Q: What surface does this minibinder cover? The target is a non-specific serine/threonine protein kinase from Hymenobacteraceae, possibly just one domain.

Target: MNNSIRISCDLTNLIEVRNFVREFLMPYALTENEVNLIVFAVDEISANLIIHANQKDNSKYIYLTITKEQNSFIFELSDQGVFFDGNTLDDPNLKHIIQIGQKGGIGLAMVKRIVDKLEFTTNDKGMNICRIQVTI

Starting binder: MSPPEEFDRRFEKYPNARIEYEKALEKARKEAKKGRNEKKKEKLLKSLEKAEKKLDKAYEEAEDVIEKILDDLKNQ

The two are predicted to dock like this:
Amino acid sequence: MNNSIRISCDLTNLIEVRNFVREFLMPYALTENEVNLIVFAVDEISANLIIHANQKDNSKYIYLTITKEQNSFIFELSDQGVFFDGNTLDDPNLKHIIQIGQKGGIGLAMVKRIVDKLEFTTNDKGMNICRIQVTI
Amino acid sequence: MSPPEEFDRRFEKYPNARIEYEKALEKARKEAKKGRNEKKKEKLLKSLEKAEKKLDKAYEEAEDVIEKILDDLKNQ
Repeated sequence: MNNSIRISCDLTNLIEVRNFVREFLMPYALTENEVNLIVFAVDEISANLIIHANQKDNSKYIYLTITKEQNSFIFELSDQGVFFDGNTLDDPNLKHIIQIGQKGGIGLAMVKRIVDKLEFTTNDKGMNICRIQVTI
Repeated sequence: MSPPEEFDRRFEKYPNARIEYEKALEKARKEAKKGRNEKKKEKLLKSLEKAEKKLDKAYEEAEDVIEKILDDLKNQ
């Protein structure tokens, strides 16, 4: 099974991400509800990166790598756009953030309820990294 | 297990509504920037409003389903 996918920053490509995640998870003993939650979370984060980090510029890419650890799936999304600081976006008191990302950022709070860890960082190579951890 | 067929449809509806909303927003922004035609601008703002309501509804439906799944998983 290939564990990585690259898509250009066009929202119509997110069906490819959703299918890739479903196919990666298929050999594991997850319920369909568990798979749907994971797909929702990865899709929502990917959409936020396309819209807010990369401005739907289809000359830019996001990358997803999936790793299975003993009790967890790790989804690592990376891009070279403007850093999307999702660590603070669902703070209940961030009214101006809600205004800026009102339609594209609303789902982040729900993602944080689905997944066990969600972290947004940057590395020394200029890549933005979003790490999603789901424990089974 | 929950009936997964309901969830598949609702989850596809939300991503599609997101695409429609973003396209309508882009069209409305382009027309506002040009300033050419008040009737076209008004039509595009109406379309944007419809797409926004459709997106809001699709998200609320997905959220309701997700919350039920999370509650069920906590009871396992």

A: Its two helices cover a mostly helical face, where the target's hydrophobic Leu37, Phe40 and Met110 lie among charged residues, including Asp43, Glu44 and Lys56. Every structure and binding verdict here comes from computation, not experiment.

Q: The binder's Phe11 touches target Asn36 and Phe40, Leu55 touches target Lys103, and Leu70 target Arg113. What affinity change is expected for Phe11→Met + Leu55→Lys + Leu70→Lys?

A: A large predicted decrease. The binder shifts, Met11 keeps only Phe40, and Lys55 loses contact, though Lys70 hydrogen-bonds to Arg113's backbone. Adding positive charges near positive target residues may hurt.

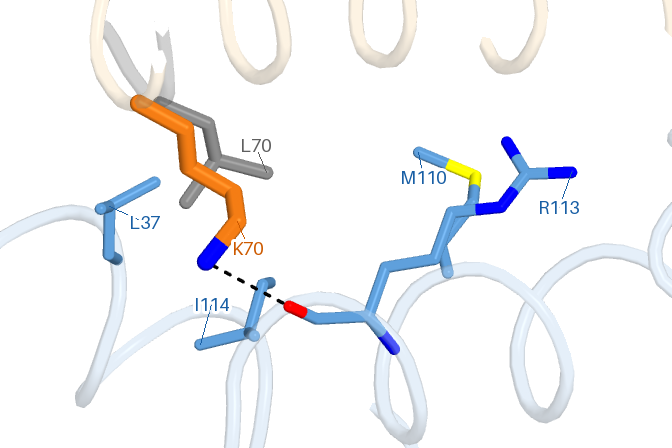
Leu70→Lys beside target Arg113, with the old side chain gray, the new orange and target residues blue. In every panel, a dashed line is a polar contact in that particular model; a bond that most other predictions lack is treated as absent in the text.

Q: Binder Arg18 forms salt bridges with target Asp43 and Glu44, Tyr21 touches target Lys103, and Tyr59 meets target Ile106 and Gly107. What happens with Arg18→Val + Tyr21→Asp + Tyr59→Val?

A: Predicted affinity falls sharply, and no reliable pose emerges. Losing the salt bridges is a plausible cause, though not isolated here.

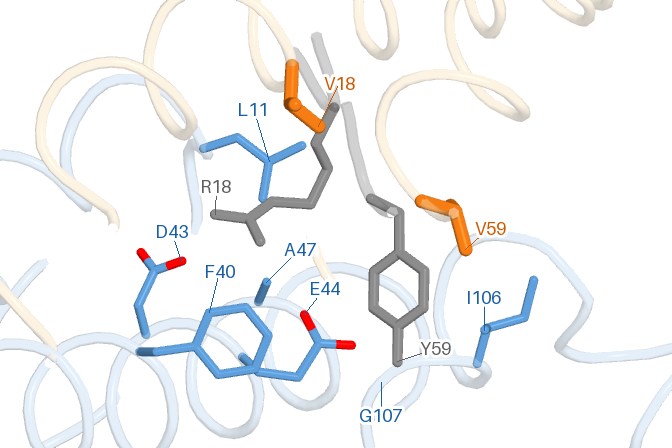
Arg18→Val and Tyr59→Val overlaid on the parent's pose, near target Asp43, Glu44 and Ile106.

Q: Binder Met1 has no stable contact, Glu52 pairs with target Lys103, and Ile69 rests against target Asn33 and Leu37. Is Met1→Leu + Glu52→Ile + Ile69→Leu a downgrade?

A: Yes, a large predicted one. Leu69 keeps both partners, but the binder moves and Ile52 loses the salt bridge, which may contribute.

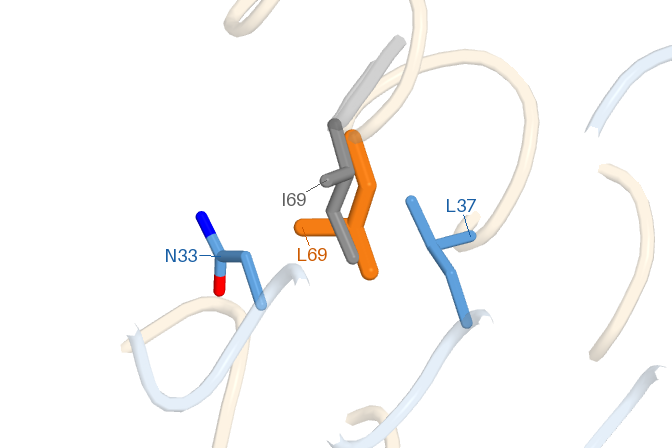
Ile69→Leu beside target Asn33 and Leu37.

Q: Binder Glu63 lies against target Met110. How would Glu63→Lys fare?

A: Likely on par with the parent sequence. Lys63 still touches Met110, suggesting that the side chain's carbon stretch matters more than its charge.

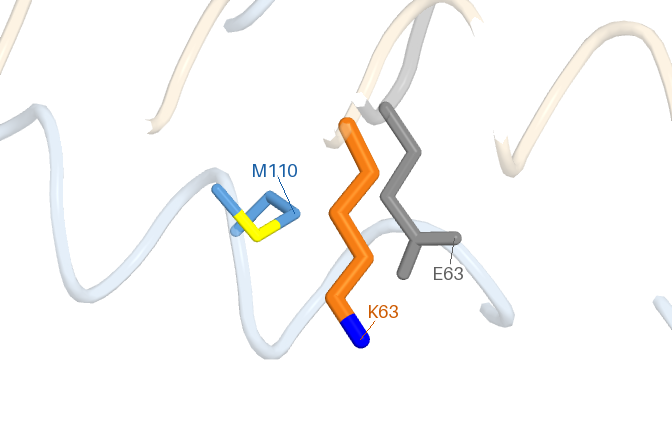
Glu63→Lys beside target Met110.

Q: Binder Glu26 only grazes target Lys56. How does Glu26→Tyr change predicted affinity?

A: Probably lowers it. Tyr26 finds no lasting partner, and removing a negative charge near the lysine may be the cost.

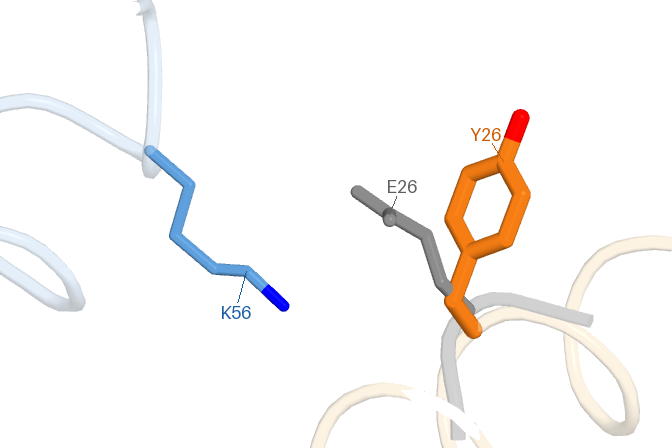
Glu26→Tyr near target Lys56.

Q: Binder Phe11 and Ala62 border target Phe40, and Tyr59 hydrogen-bonds to target Ile106's backbone. Is predicted binding worse after Phe11→Tyr + Tyr59→Phe + Ala62→Ile?

A: No, it is predicted to be about the same. Tyr11 hydrogen-bonds to target Asp43, Ile62 reaches Phe40, and Phe59 keeps its packing without the hydrogen bond. Gains and losses may cancel.

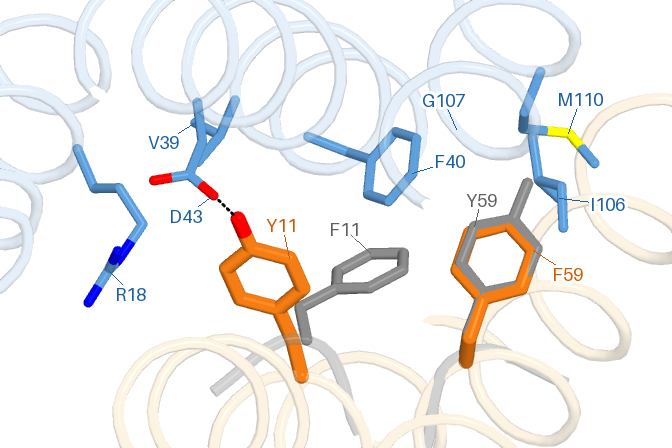
Phe11→Tyr and Tyr59→Phe with target Phe40, Asp43 and Ile106.

Q: Binder Glu26 skims target Lys56, Ala62 skims target Phe40, and Leu45 has no regular partner. What is expected from Glu26→Asp + Leu45→Ile + Ala62→Gln?

A: An increase in predicted affinity, making this candidate the parent sequence. In a shifted pose, Asp26 forms a salt bridge with Lys56 and Gln62 leans on Phe40, while Ile45 stays clear. Either new contact could help.

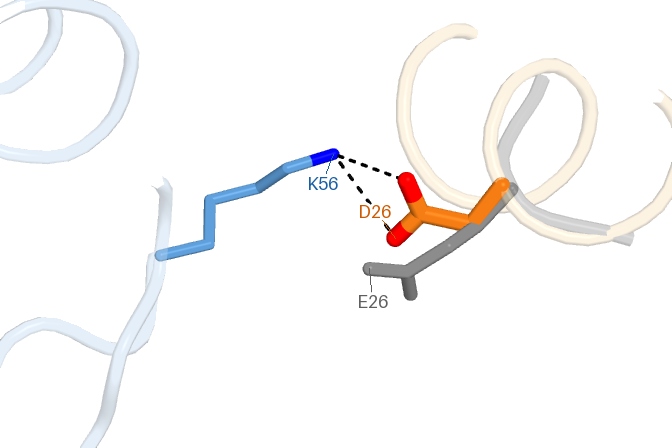
Glu26→Asp beside target Lys56.

Q: Binder Asp26 and Asp56 pair with target Lys56 and Lys103, respectively, while Leu70 brushes target Leu37 and Arg113. What happens with Asp26→Leu + Asp56→Glu + Leu70→Tyr?

A: Predicted affinity drops steeply. Tyr70 meets Leu37 and Glu56 meets target Leu94, but both salt bridges vanish, as does binder Arg18's bridge to target Asp43. The new packing apparently cannot compensate.

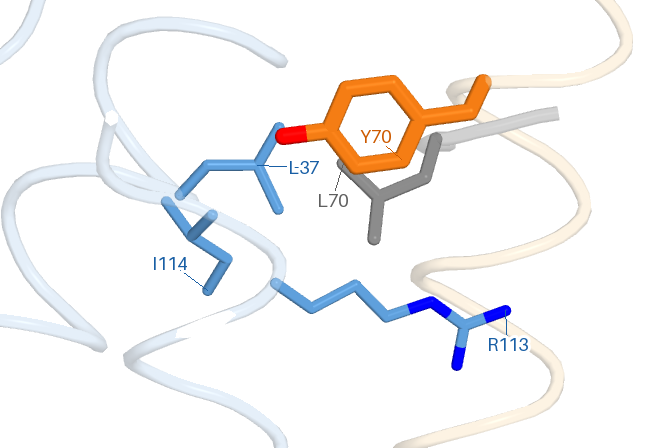
Leu70→Tyr near target Leu37, Arg113 and Ile114.

Q: Binder Asp8 hydrogen-bonds to target Asn36, Glu22 pairs with target Lys56, and Ile66 nestles among target Leu37, Phe40, Met110 and Ile114. Should Asp8→Tyr + Glu22→Met + Ile66→Phe count as a downgrade?

A: Yes, a severe one in the predictions. Tyr8 moves to target Arg22, Met22 loses Lys56, and Phe66 trades Ile114 for Asn36. The lost charge pair and the bulkier ring are both suspects.

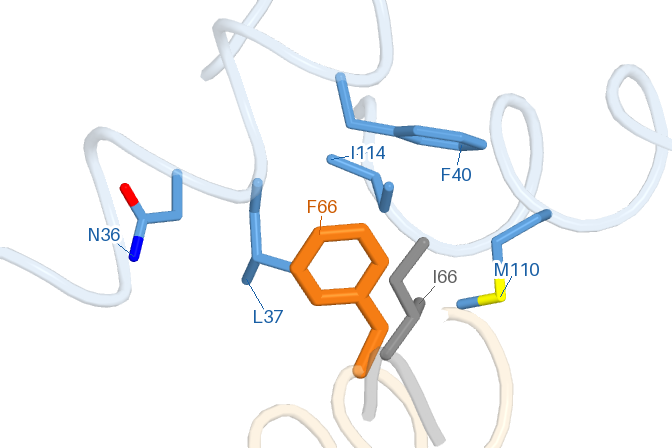
Ile66→Phe among target Leu37, Phe40, Met110 and Ile114.

Q: Binder Tyr14 touches target Phe40 and hydrogen-bonds to target Glu44. With Asp8 and Glu22 placed as before, how would Asp8→Ala + Tyr14→Val + Glu22→Asn fare?

A: Likely worse than the parent sequence. Ala8 hardly reaches target Asn36, Val14 disengages, and Asn22 offers target Lys56 a hydrogen bond instead of a salt bridge. Any of these losses could matter.

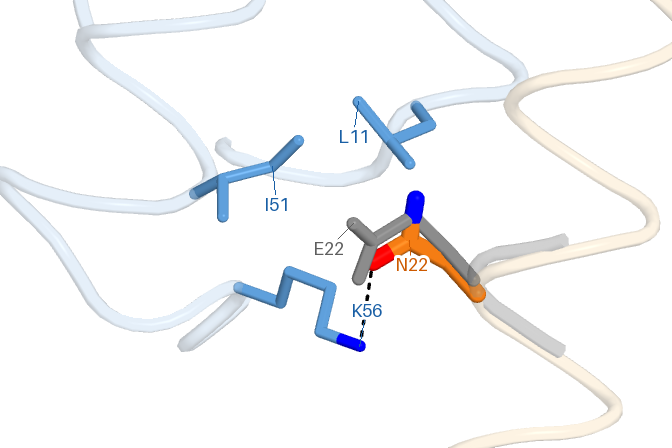
Glu22→Asn with target Leu11, Ile51 and Lys56.

Q: Binder Tyr59 contacts target Ile106 and Gly107. How does Tyr59→Glu change predicted affinity?

A: Probably leaves it unchanged. Glu59 touches target Lys103 instead, so the ring seems replaceable.

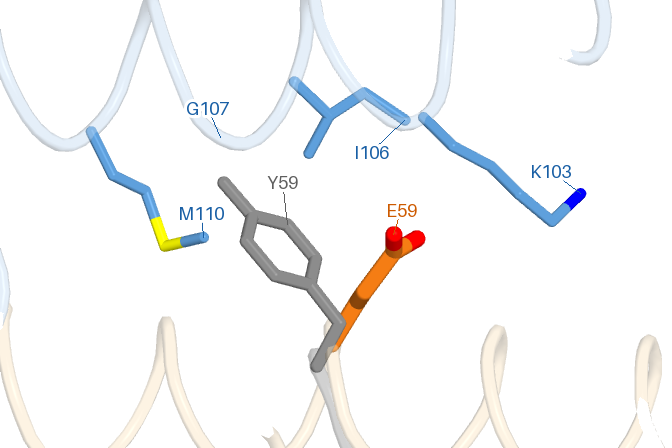
Tyr59→Glu near target Lys103, Ile106 and Gly107.

Q: Binder Arg18 bridges target Asp43 and Glu44, despite sitting near the target's own Arg18. Is predicted binding worse after Arg18→His?

A: Yes, it is predicted to be far worse. His18 just brushes target Glu44, Asn48 and Ile51, and the binder shifts. Shorter and mostly neutral, histidine presumably cannot hold the acidic pair.

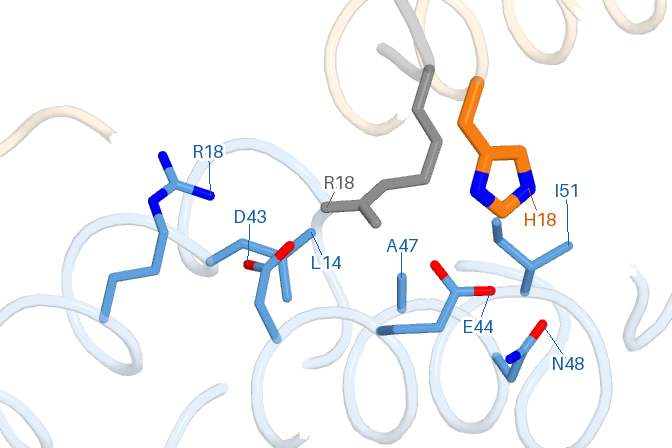
Arg18→His near target Asp43, Glu44, Asn48 and Ile51.

Q: Binder Pro15 lightly touches target Arg18 and Asp43. What is expected from Pro15→Ile?

A: A predicted increase in affinity, so this candidate becomes the parent sequence. Ile15 packs against target Arg18, and binder Phe7 settles onto target Asn36 and Phe40. Added packing may explain it, and removing proline may also ease the first helix.

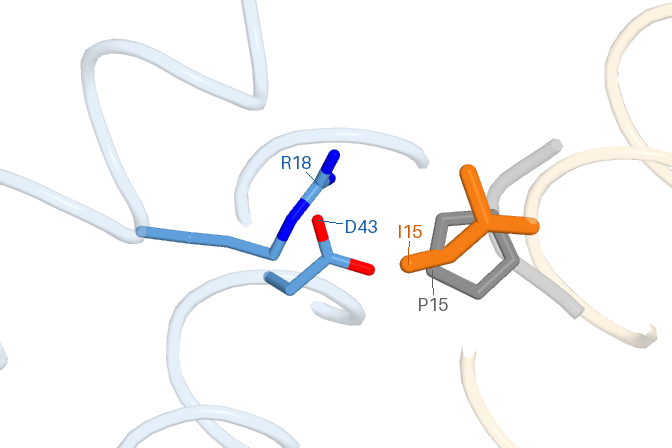
Pro15→Ile beside target Arg18 and Asp43.

Q: Binder Tyr21 now lacks a stable partner, Glu63 touches target Met110, and Ile69 touches target Asn33 and Leu37. What happens with Tyr21→Lys + Glu63→Met + Ile69→Thr?

A: Predicted affinity holds steady. Lys21 hydrogen-bonds to target Gly101's backbone, Met63 adds target Phe40, and Thr69 keeps both partners. These positions seem tolerant, unless effects cancel.

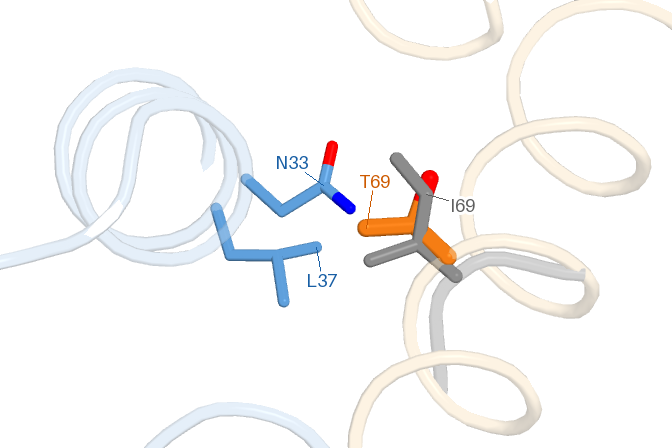
Ile69→Thr beside target Asn33 and Leu37.

Q: Is Tyr21→Lys alone, at that unengaged position, a downgrade?

A: No, the prediction is essentially a lateral move. Lys21 hydrogen-bonds to target Ile100's backbone, but such a peripheral bond may gain little over bonding to water.

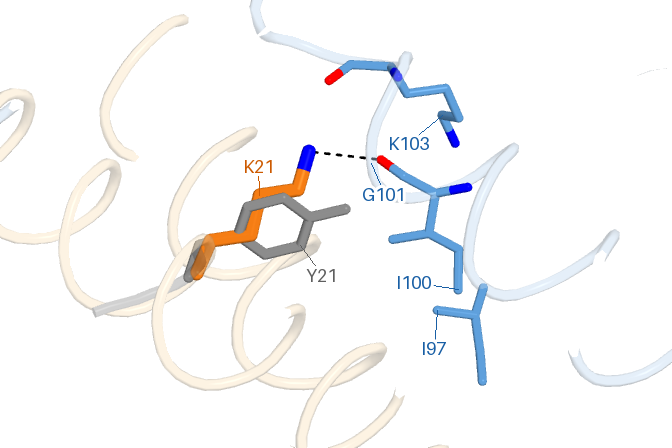
Tyr21→Lys near target Ile100 and Gly101.

Q: Binder Glu22 and Asp26 both pair with target Lys56, Glu22 also touches target Leu11 and Ile51, and Ile69 remains against target Asn33 and Leu37. How would Glu22→Asp + Asp26→Ser + Ile69→Met fare?

A: Likely worse than the parent sequence. Met69 keeps its partners and Asp22 its salt bridge, but Asp22 loses Ile51 and Ser26 scarcely reaches Lys56. A looser hold around that lysine may be responsible.

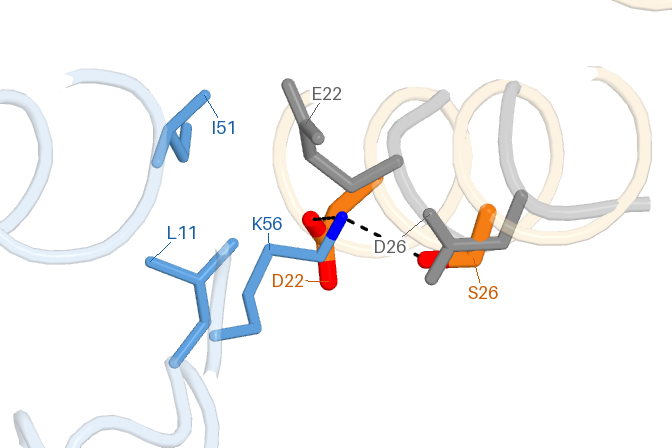
Glu22→Asp and Asp26→Ser with target Leu11, Ile51 and Lys56.

Q: Which design comes out best?

A: The one carrying Pro15→Ile + Glu26→Asp + Leu45→Ile + Ala62→Gln, predicted to bind far better than the start.

Final binder: MSPPEEFDRRFEKYINARIEYEKALDKARKEAKKGRNEKKKEKLIKSLEKAEKKLDKAYEEQEDVIEKILDDLKNQ

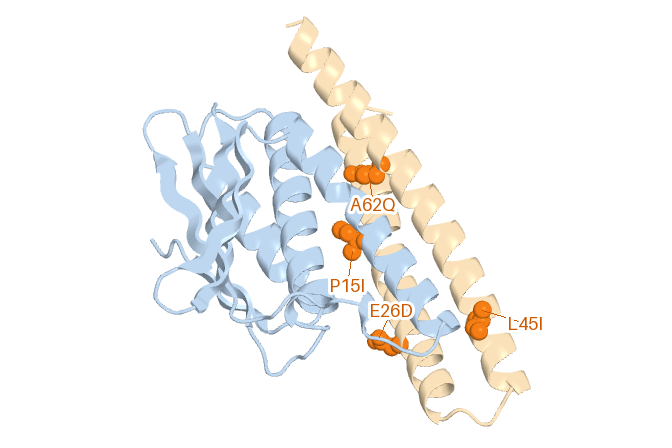
The final complex, with the target pale blue, the binder pale orange and substituted side chains as orange spheres.

Q: What does this target want from a binder?

A: The predictions favor arginine at binder position 18 for target Asp43 and Glu44, acids at 22 and 26 for target Lys56, and isoleucine over proline at 15. Binder Phe7, Phe11, Tyr14, Gln62 and Ile66 surround target Phe40 in the best model, though their separate contributions are untested. Positions 21, 59 and 63 appear more forgiving. The predictions argue against histidine at 18 and tyrosine at 26 and, less certainly, against giving up other salt bridges or enlarging Ile66.